The target, UPF0125 protein SAMN05216417_105104 from Pseudomonadota (possibly one domain of it): MKVPALNIDIEVVYALPEKQIVRQMNLPEGTTAEQAVKLSGILPQFPEIDLLKNRLGVYGKLVPPATILCNRDRVEIYRPLRVDPKENRRKRAKSR

The starting nanobody: QVQLVESGGGLVQTGDSLRLSCAASGRTSRIYFMGWFRQAPGKERELVAAINWKDGSAYYADFAKGRFTISRDNAKNMLYLRMSSLKPEDTAVYYCAALLASSPDDYSTIKLYWGQGTQVTVSS

Predicted starting complex, target first:
Amino acid sequence: MKVPALNIDIEVVYALPEKQIVRQMNLPEGTTAEQAVKLSGILPQFPEIDLLKNRLGVYGKLVPPATILCNRDRVEIYRPLRVDPKENRRKRAKSR
Amino acid sequence: QVQLVESGGGLVQTGDSLRLSCAASGRTSRIYFMGWFRQAPGKERELVAAINWKDGSAYYADFAKGRFTISRDNAKNMLYLRMSSLKPEDTAVYYCAALLASSPDDYSTIKLYWGQGTQVTVSS
């Protein structure tokens, strides 16, 4: 039986080579994936994350940042595609 | 772990201003964010404004920009919402909310706490 508690329990995850960074969060119903990531405290700890570049997923599927989360959702912060015009074009490491 | 008590709601007329207050007590050193939400009958609870408790950065829903101001007094653990140019569609129960971290340096668990709400009714 559902009590009208307007909270959801979710996780925000950021995978590093050796471990996952996990934040367990109790947040308002209606919270979006982007909002959860911003509230997780992960962004100040990992300045390389930029939500204009890092895609978000829920259980392995890419989602728009504005996706409204459900209870027990697991939000994943994916690493950005490394984009190097030289490397992308020719598959060669070429730098200035 | 925190108790949130809202005050300042009431019946006002279109165009009026109103200031809501929220007093926080308990483990207030763990407060990470505070904010105001509102819920009109038959609608989902929606964010009005939020403030980062550490740096004071404020965030507003589109409908609140230009009309509402969130502010805080860290020394008194008070959160405020000044509402101006009120309209009938602003009629709702307004809730104070707080997000608490596990500790100032530990974000492994973040937990939401709600106040009991204060009614704001804006008549035509």
């Amino acid at each position: 039986m559902k009590v009208p508690a307007l909270n959801i329990d979710i996780e925000v995850v950021y995978a590093l080579p050796e471990k996952q960074i996990v934040r367990q969060m109790n947040l308002p119903e209606g919270t979006t994936a982007e909002q959860a990531v911003k509230l997780s405290g992960i962004l100040p700890q990992f300045p390389e994350i930029d939500l204009l570049k890092n895609r978000l997923g829920v259980y392995g599927k890419l989602v728009p940042p504005a996706t409204i989360l459900c209870n027990r959702d697991r939000v994943e912060i994916y690493r950005p595609l490394r984009v190097d015009p030289k490397e992308n074009r020719r598959k060669r490491a070429k730098s200035r | 772990q925190v108790q949130l008590v809202e005050s300042g709601g009431g019946l006002v007329q279109t165009g009026d201003s109103l200031r809501l207050s929220c007093a926080a007590s308990g483990r207030t050193s763990r407060i990470y964010f505070m904010g105001w939400f509102r819920q009109a009958p038959g609608k989902e609870r929606e964010l009005v404004a939020a403030i980062n408790w550490k740096d004071g950065s404020a965030y507003y829903a589109d409908f609140a920009k230009g009309r509402f101001t969130i502010s805080r007094d860290n020394a008194k653990n008070m959160l405020y919402l000044r509402m101006s140019s009120l309209k009938p569609e602003d009629t709702a129960v307004y809730y104070c909310a707080a997000l608490l971290a596990s500790s100032p340096d530990d974000y492994s668990t973040i937990k939401l706490y709600w106040g009991q709400g204060t009614q704001v009714t804006v008549s035509s």

The site spanned a target strand from V22 to P28, helical residues including Q35, K38, L39, S40 and P44, and part of the N-terminal region. The nanobody's CDR3 lay along the strand, pairing backbones with target Q24 and N26, while its Y32, F33 and L99 gathered around target L39. Numbering runs sequentially along each chain, without an antibody scheme.

Everything said here about structures and binding comes from computed predictions, not measurements. Each candidate was made from the best design so far, called the parent, and compared with it.

The first candidate carried Y32->H and L112->I. In CDR1, Y32 had hydrogen-bonded to the backbone of target L39; in CDR3, L112 had paired with target N26 and touched L27 and P28. The predicted effect was positive, and this became the parent. H32 bonded to the backbone of target S40, while I112 kept the pairing but touched only N26. The binder's Y59 and K111 gained contacts, and its W114 lost a hydrogen bond to target N7. Isoleucine favors strand conformations, which may have helped, though neither mutation was tested alone.

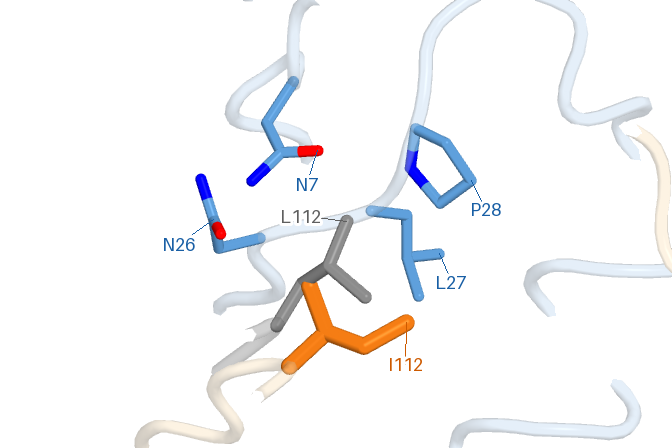
L112->I near target N7, N26, L27 and P28, with the old side chain gray, the new one orange and the target blue. In every panel, a dashed line is a polar contact in that particular model; only those that persist from model to model count as bonds in the text.

S108->P and I112->Q altered the CDR3 residues paired with target Q24 and N26. This candidate was predicted to bind much more weakly, with no reliable placement on the target. Proline lacks a backbone amide hydrogen and glutamine favors strands less than isoleucine, so either could have undermined the pairing.

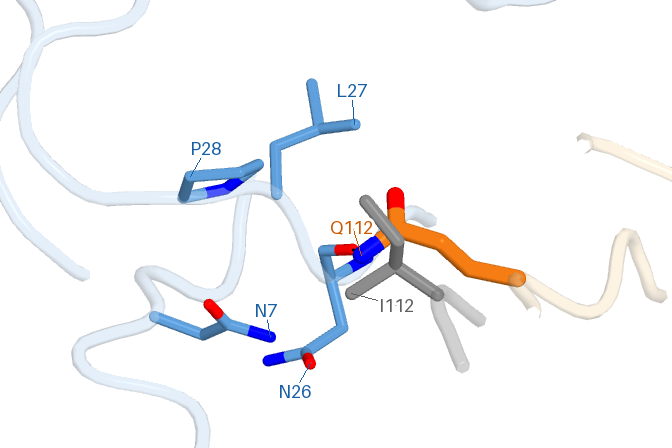
I112->Q beside target N26, L27 and P28.

Next came L99->K and Y107->R, where CDR3 had rested against target L27 and L39, and against R23, respectively. The pair was expected to reduce affinity sharply. No convincing complex emerged, plausibly because one positive charge landed among leucines and another beside an arginine.

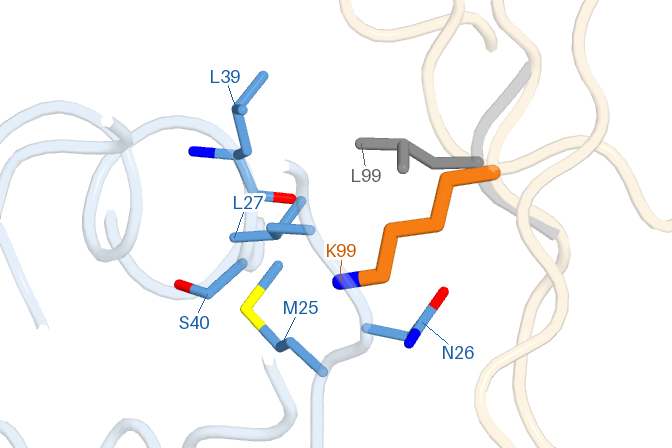
L99->K near target L27 and L39, with the candidate laid onto the parent's pose.

H32->E and Y107->Q replaced the rings that met target S40 and R23. The predicted effect was strongly negative, and the binding position became uncertain. Glutamate would normally be unable to donate histidine's hydrogen bond, which may account for part of the loss.

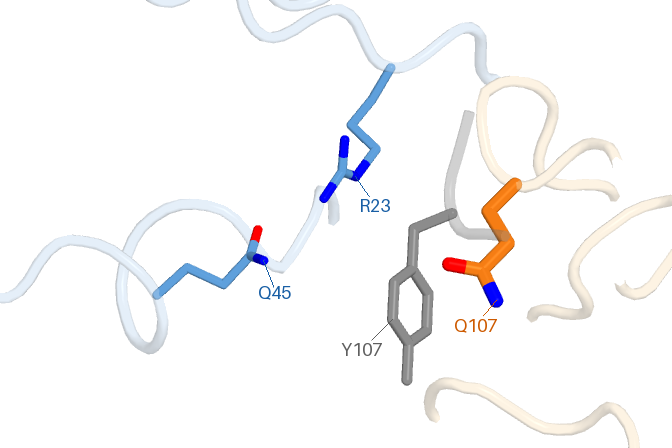
Y107->Q near target R23 and Q45.

F33->L and L99->T changed residues that both touched target L39, with L99 also reaching L27. Much weaker binding was predicted, without a dependable pose. The smaller side chains probably covered this hydrophobic patch poorly.

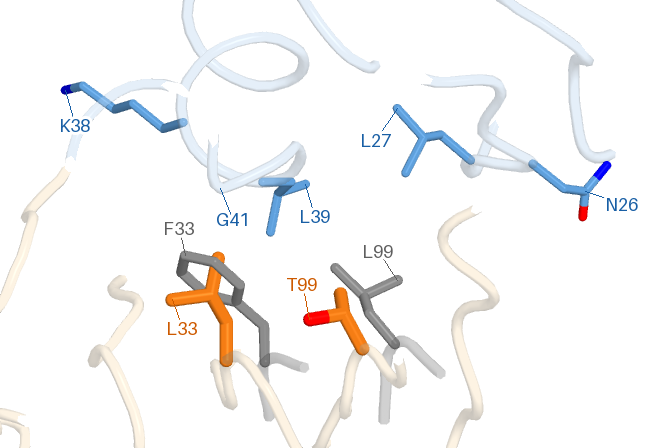
F33->L and L99->T around target L27 and L39.

Another candidate combined L99->G, at the same leucine patch, with K111->M, whose lysine had lain against target N26. A large drop in affinity was expected. M111 still touched N26, but G99 made no lasting contact, and the binder's I112 lost its backbone pairing as T109 gained a bond to target Q24. Stripping the side chain from position 99 seemed the likelier cause.

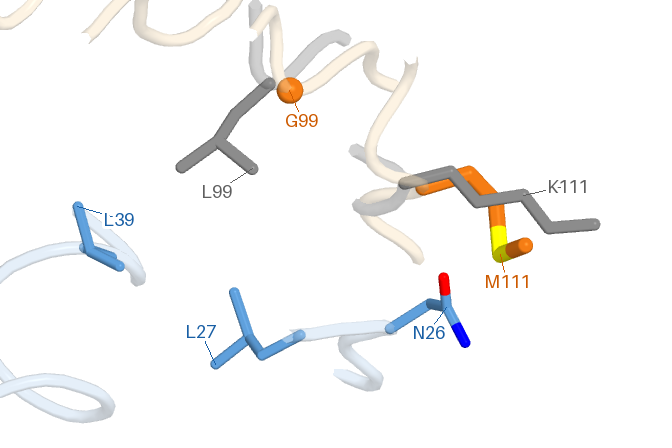
L99->G and K111->M with target N26, L27 and L39.

Y59->R changed a CDR2 ring lying against target Q35 and K38, and S108->F changed a backbone partner of target Q24. Together they were predicted to weaken binding greatly. The model found no trustworthy arrangement; repulsion from K38 or crowding along the strand could explain it.

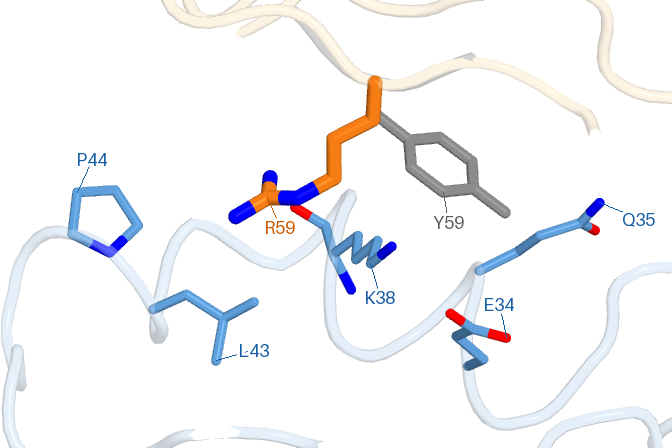
Y59->R near target Q35 and K38, with the candidate laid onto the parent's pose.

N52->I, at a CDR2 residue that only grazed target P44, came with L99->F over target L27 and L39. The predicted effect was heavily negative. With the pose unresolved, there were no contacts to show which larger hydrophobic residue mattered.

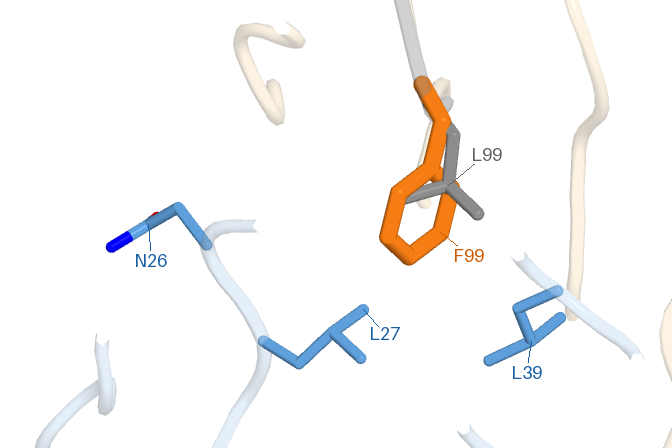
L99->F near target L27 and L39, with the candidate laid onto the parent's pose.

L99->F was then paired with Y59->L, at the contact with target Q35 and K38. This candidate was predicted to bind more weakly. F99 reached both leucines, so the ring could be accommodated, but L59 retained only K38. The binder's K111 and I112 lost their contact and pairing with target N26, respectively, suggesting that the strand had been nudged aside.

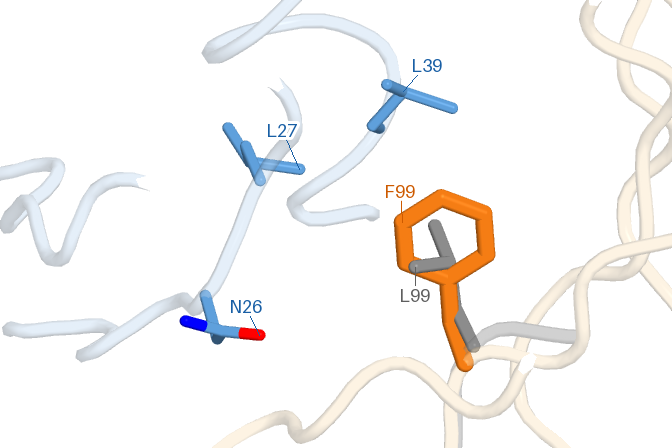
L99->F beside target N26, L27 and L39.

In CDR1, H32->M and F33->Y replaced the residues meeting target S40 and L39. They were expected to reduce affinity. Y33 kept L39 and added target G41, whereas M32 merely brushed the surface, and CDR3 again loosened at target N26. Methionine's inability to make histidine's hydrogen bond offered a plausible reason.

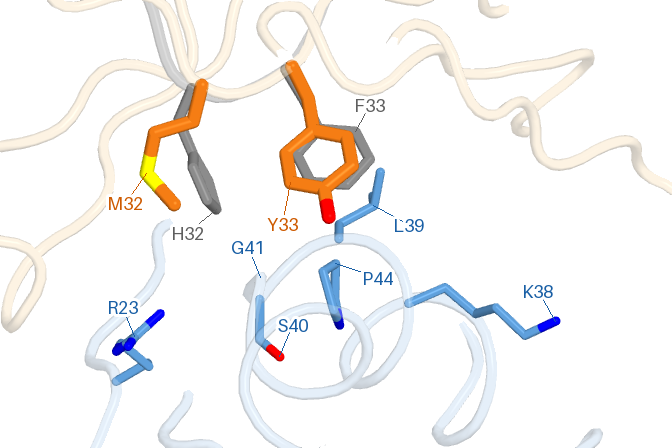
H32->M and F33->Y near target L39, S40 and G41.

Y59->M, facing target Q35 and K38, accompanied I110->P. I110 had paired with target Q24 and N26 while its side chain touched R23, M25 and S40. The predicted effect was severely negative, leaving no credible pose. A proline in the middle of the paired strand probably disrupted it, although the loss of Y59 may have contributed.

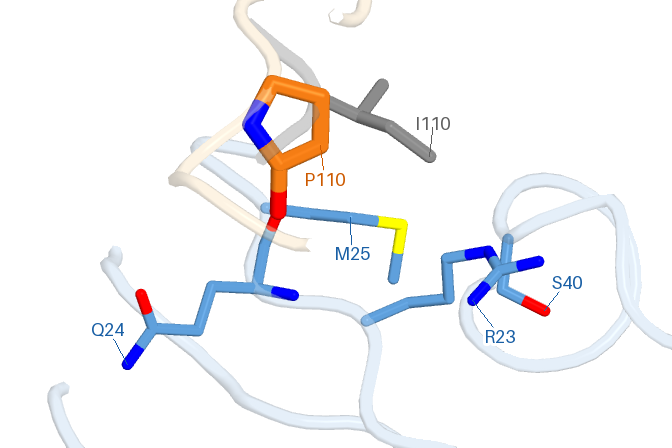
I110->P beside target R23, Q24, M25 and S40.

H32->N and Y107->P revisited the contacts with target S40 and R23. Weaker binding was predicted. N32 had no persistent partner, P107 only skimmed R23, and the binder's I110 and I112 both lost their pairing with target N26. Asparagine can donate hydrogen bonds, so histidine's shape or reach may also have mattered.

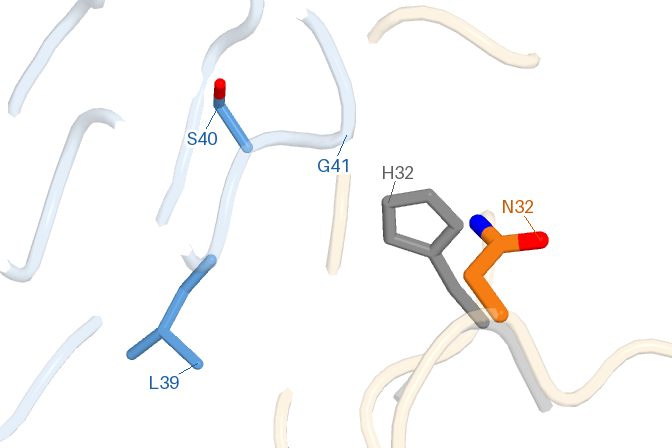
H32->N near target L39, S40 and G41.

F33->Y, against target L39, was next joined by I112->W, against target N26. Affinity was expected to fall steeply, and no pose could be trusted. Since Y33 had fitted in an earlier candidate, suspicion fell on the bulky tryptophan.

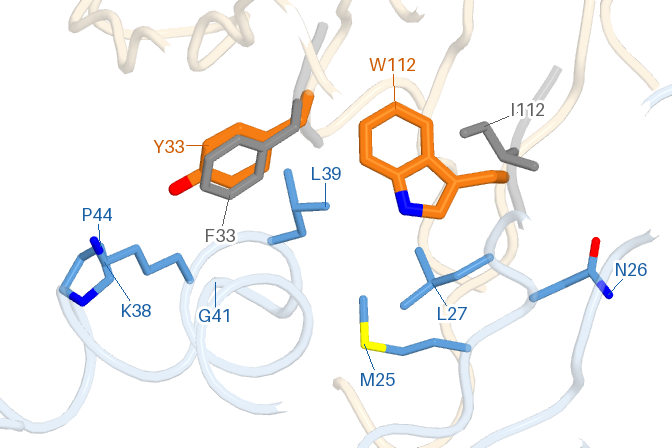
F33->Y and I112->W near target N26, L27 and L39.

A50->G removed a CDR2 methyl group that lightly touched target L39, and I110->G removed the side chain meeting target R23, M25 and S40. The predicted effect was negative. The nanobody adopted a different pose, with G50 out of steady contact and G110 pairing with target V22 and Q24 instead of Q24 and N26. Isoleucine may have held the strands in register.

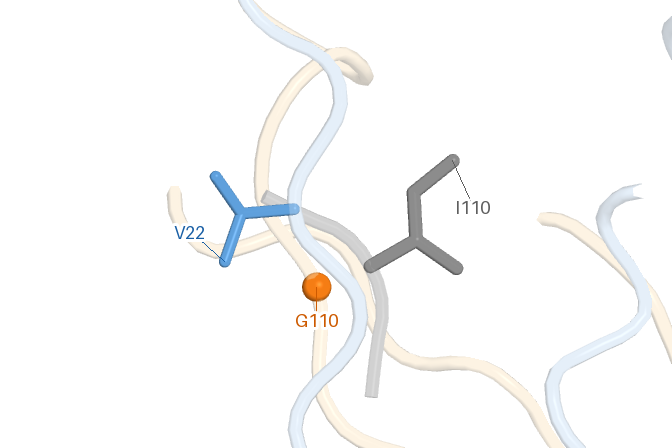
I110->G near target V22, with the parent laid onto the candidate's pose.

Y59->K and L99->M changed the contact with target Q35 and K38 and the one with target L27 and L39. The candidate was predicted to bind far more weakly. In a rearranged complex, K59 bonded to the backbone of target P44 and M99 just reached S40 and G41. Lysine may have been repelled by K38, and flexible methionine may have anchored less well than leucine.

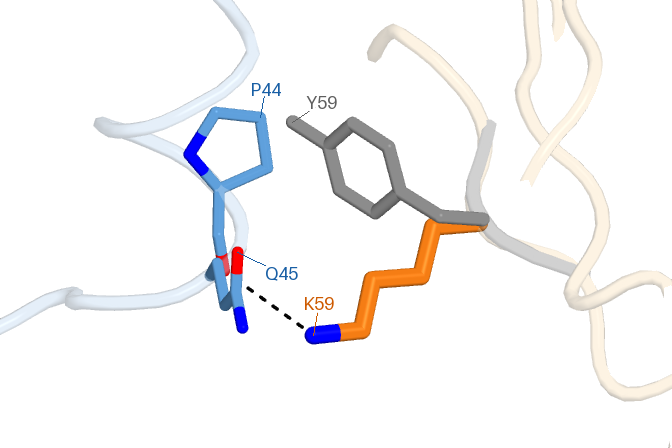
Y59->K near target P44 and Q45, with the parent laid onto the candidate's pose.

S57->V, at a CDR2 position without a steady target contact, was combined with Y107->P, beside target R23. These mutations were expected to enhance affinity, and both were carried forward in a new parent. P107 rested against R23, V57 stayed off the target, and the binder's Y59 let go of target Q35. The contacts did not explain the gain, though either mutation might have steadied its loop. Proline's earlier showing had come alongside H32->N, which now looked the more likely liability.

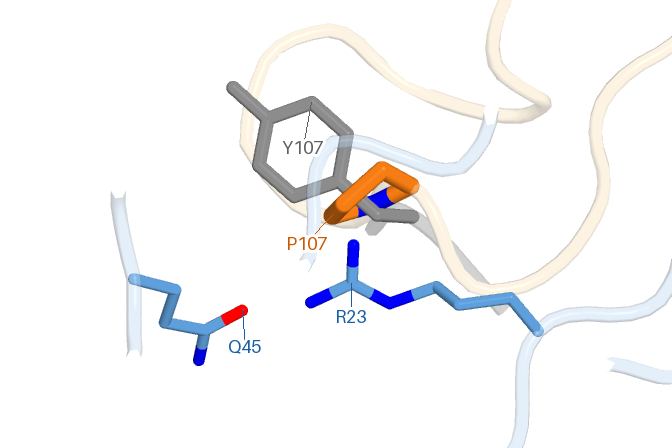
Y107->P near target R23 and Q45.

N52->I, at the glancing contact with target P44, returned with A58->T, a position without a regular partner. The predicted effect was strongly negative. I52 settled against P44 and T58 remained uninvolved, but the binder's H32 lost its bond to target S40 and L99 lost target L27. The added contact may have pulled the nanobody away from more useful ones.

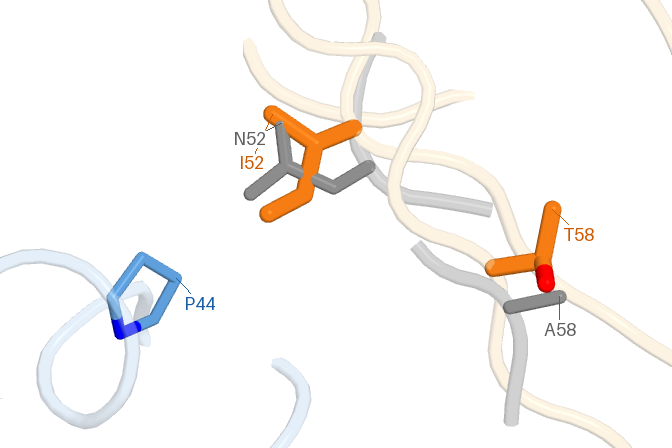
N52->I and A58->T with target P44.

R30->N changed a CDR1 residue with no sustained contact, and T109->V one that barely reached target Q24. The predicted effect was essentially neutral, so the parent stayed. Contacts were unchanged, consistent with both side chains being peripheral.

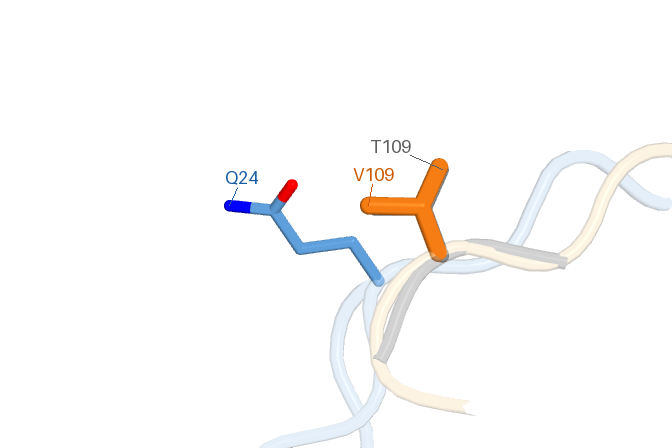
T109->V beside target Q24.

R30->N was also tried with S102->P in CDR3, neither original residue having held a target contact. This pair was predicted to bind more weakly. P102 reached target R23, but the binder's H32 lost its bond to target S40, F33 left L39, and framework R45 lost a bond to V3. As N30 had seemed harmless before, proline reshaping the loop was the likelier explanation.

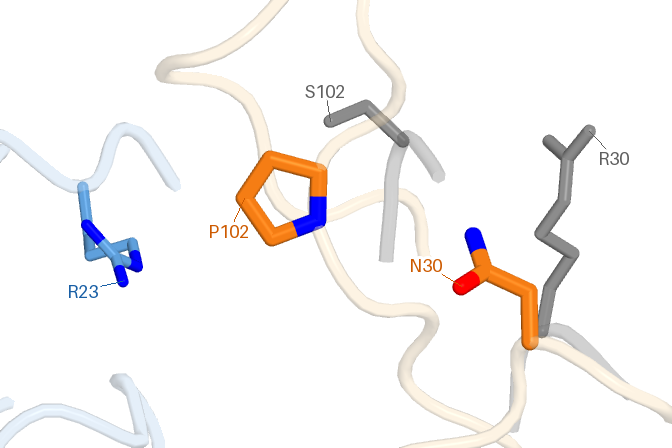
S102->P and R30->N with target R23, the parent laid onto the candidate's pose.

The best design carried Y32->H, S57->V, Y107->P and L112->I. It had a confidently modelled interface and was predicted to bind much more tightly than the starting nanobody.

Its sequence: QVQLVESGGGLVQTGDSLRLSCAASGRTSRIHFMGWFRQAPGKERELVAAINWKDGVAYYADFAKGRFTISRDNAKNMLYLRMSSLKPEDTAVYYCAALLASSPDDPSTIKIYWGQGTQVTVSS

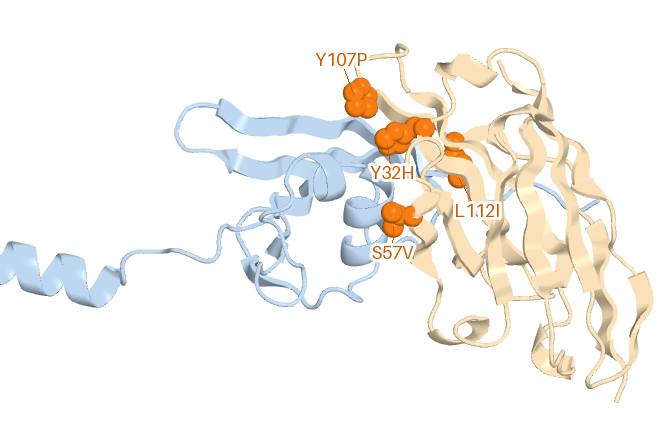
The whole final complex, with the target pale blue, the binder pale orange and the side chains that differ from the start as orange spheres.

For this target, the predictions favored a CDR3 strand pairing with Q24 and N26 through binder positions 108, 110 and 112, with isoleucine at the latter two. They also favored hydrophobic cover for target L27 and L39 from binder L99 and F33, histidine at 32 bonding to the target backbone at L39 and S40, and tyrosine at 59 against target K38. Framework F37 and W114 met target P28 in both the starting and best designs, but were never varied. Proline suited position 107, just before the paired stretch, when accompanied by V57, and positions 30 and 109 appeared tolerant.

Because mutations came in pairs, the warnings are inferences. The predictions argued against proline or glycine within the paired strand, great bulk at 108 or 112, positive charges facing target R23 or K38, and every replacement tried for H32 or L99. They also disfavored new contacts at the rim that came at the expense of these central ones.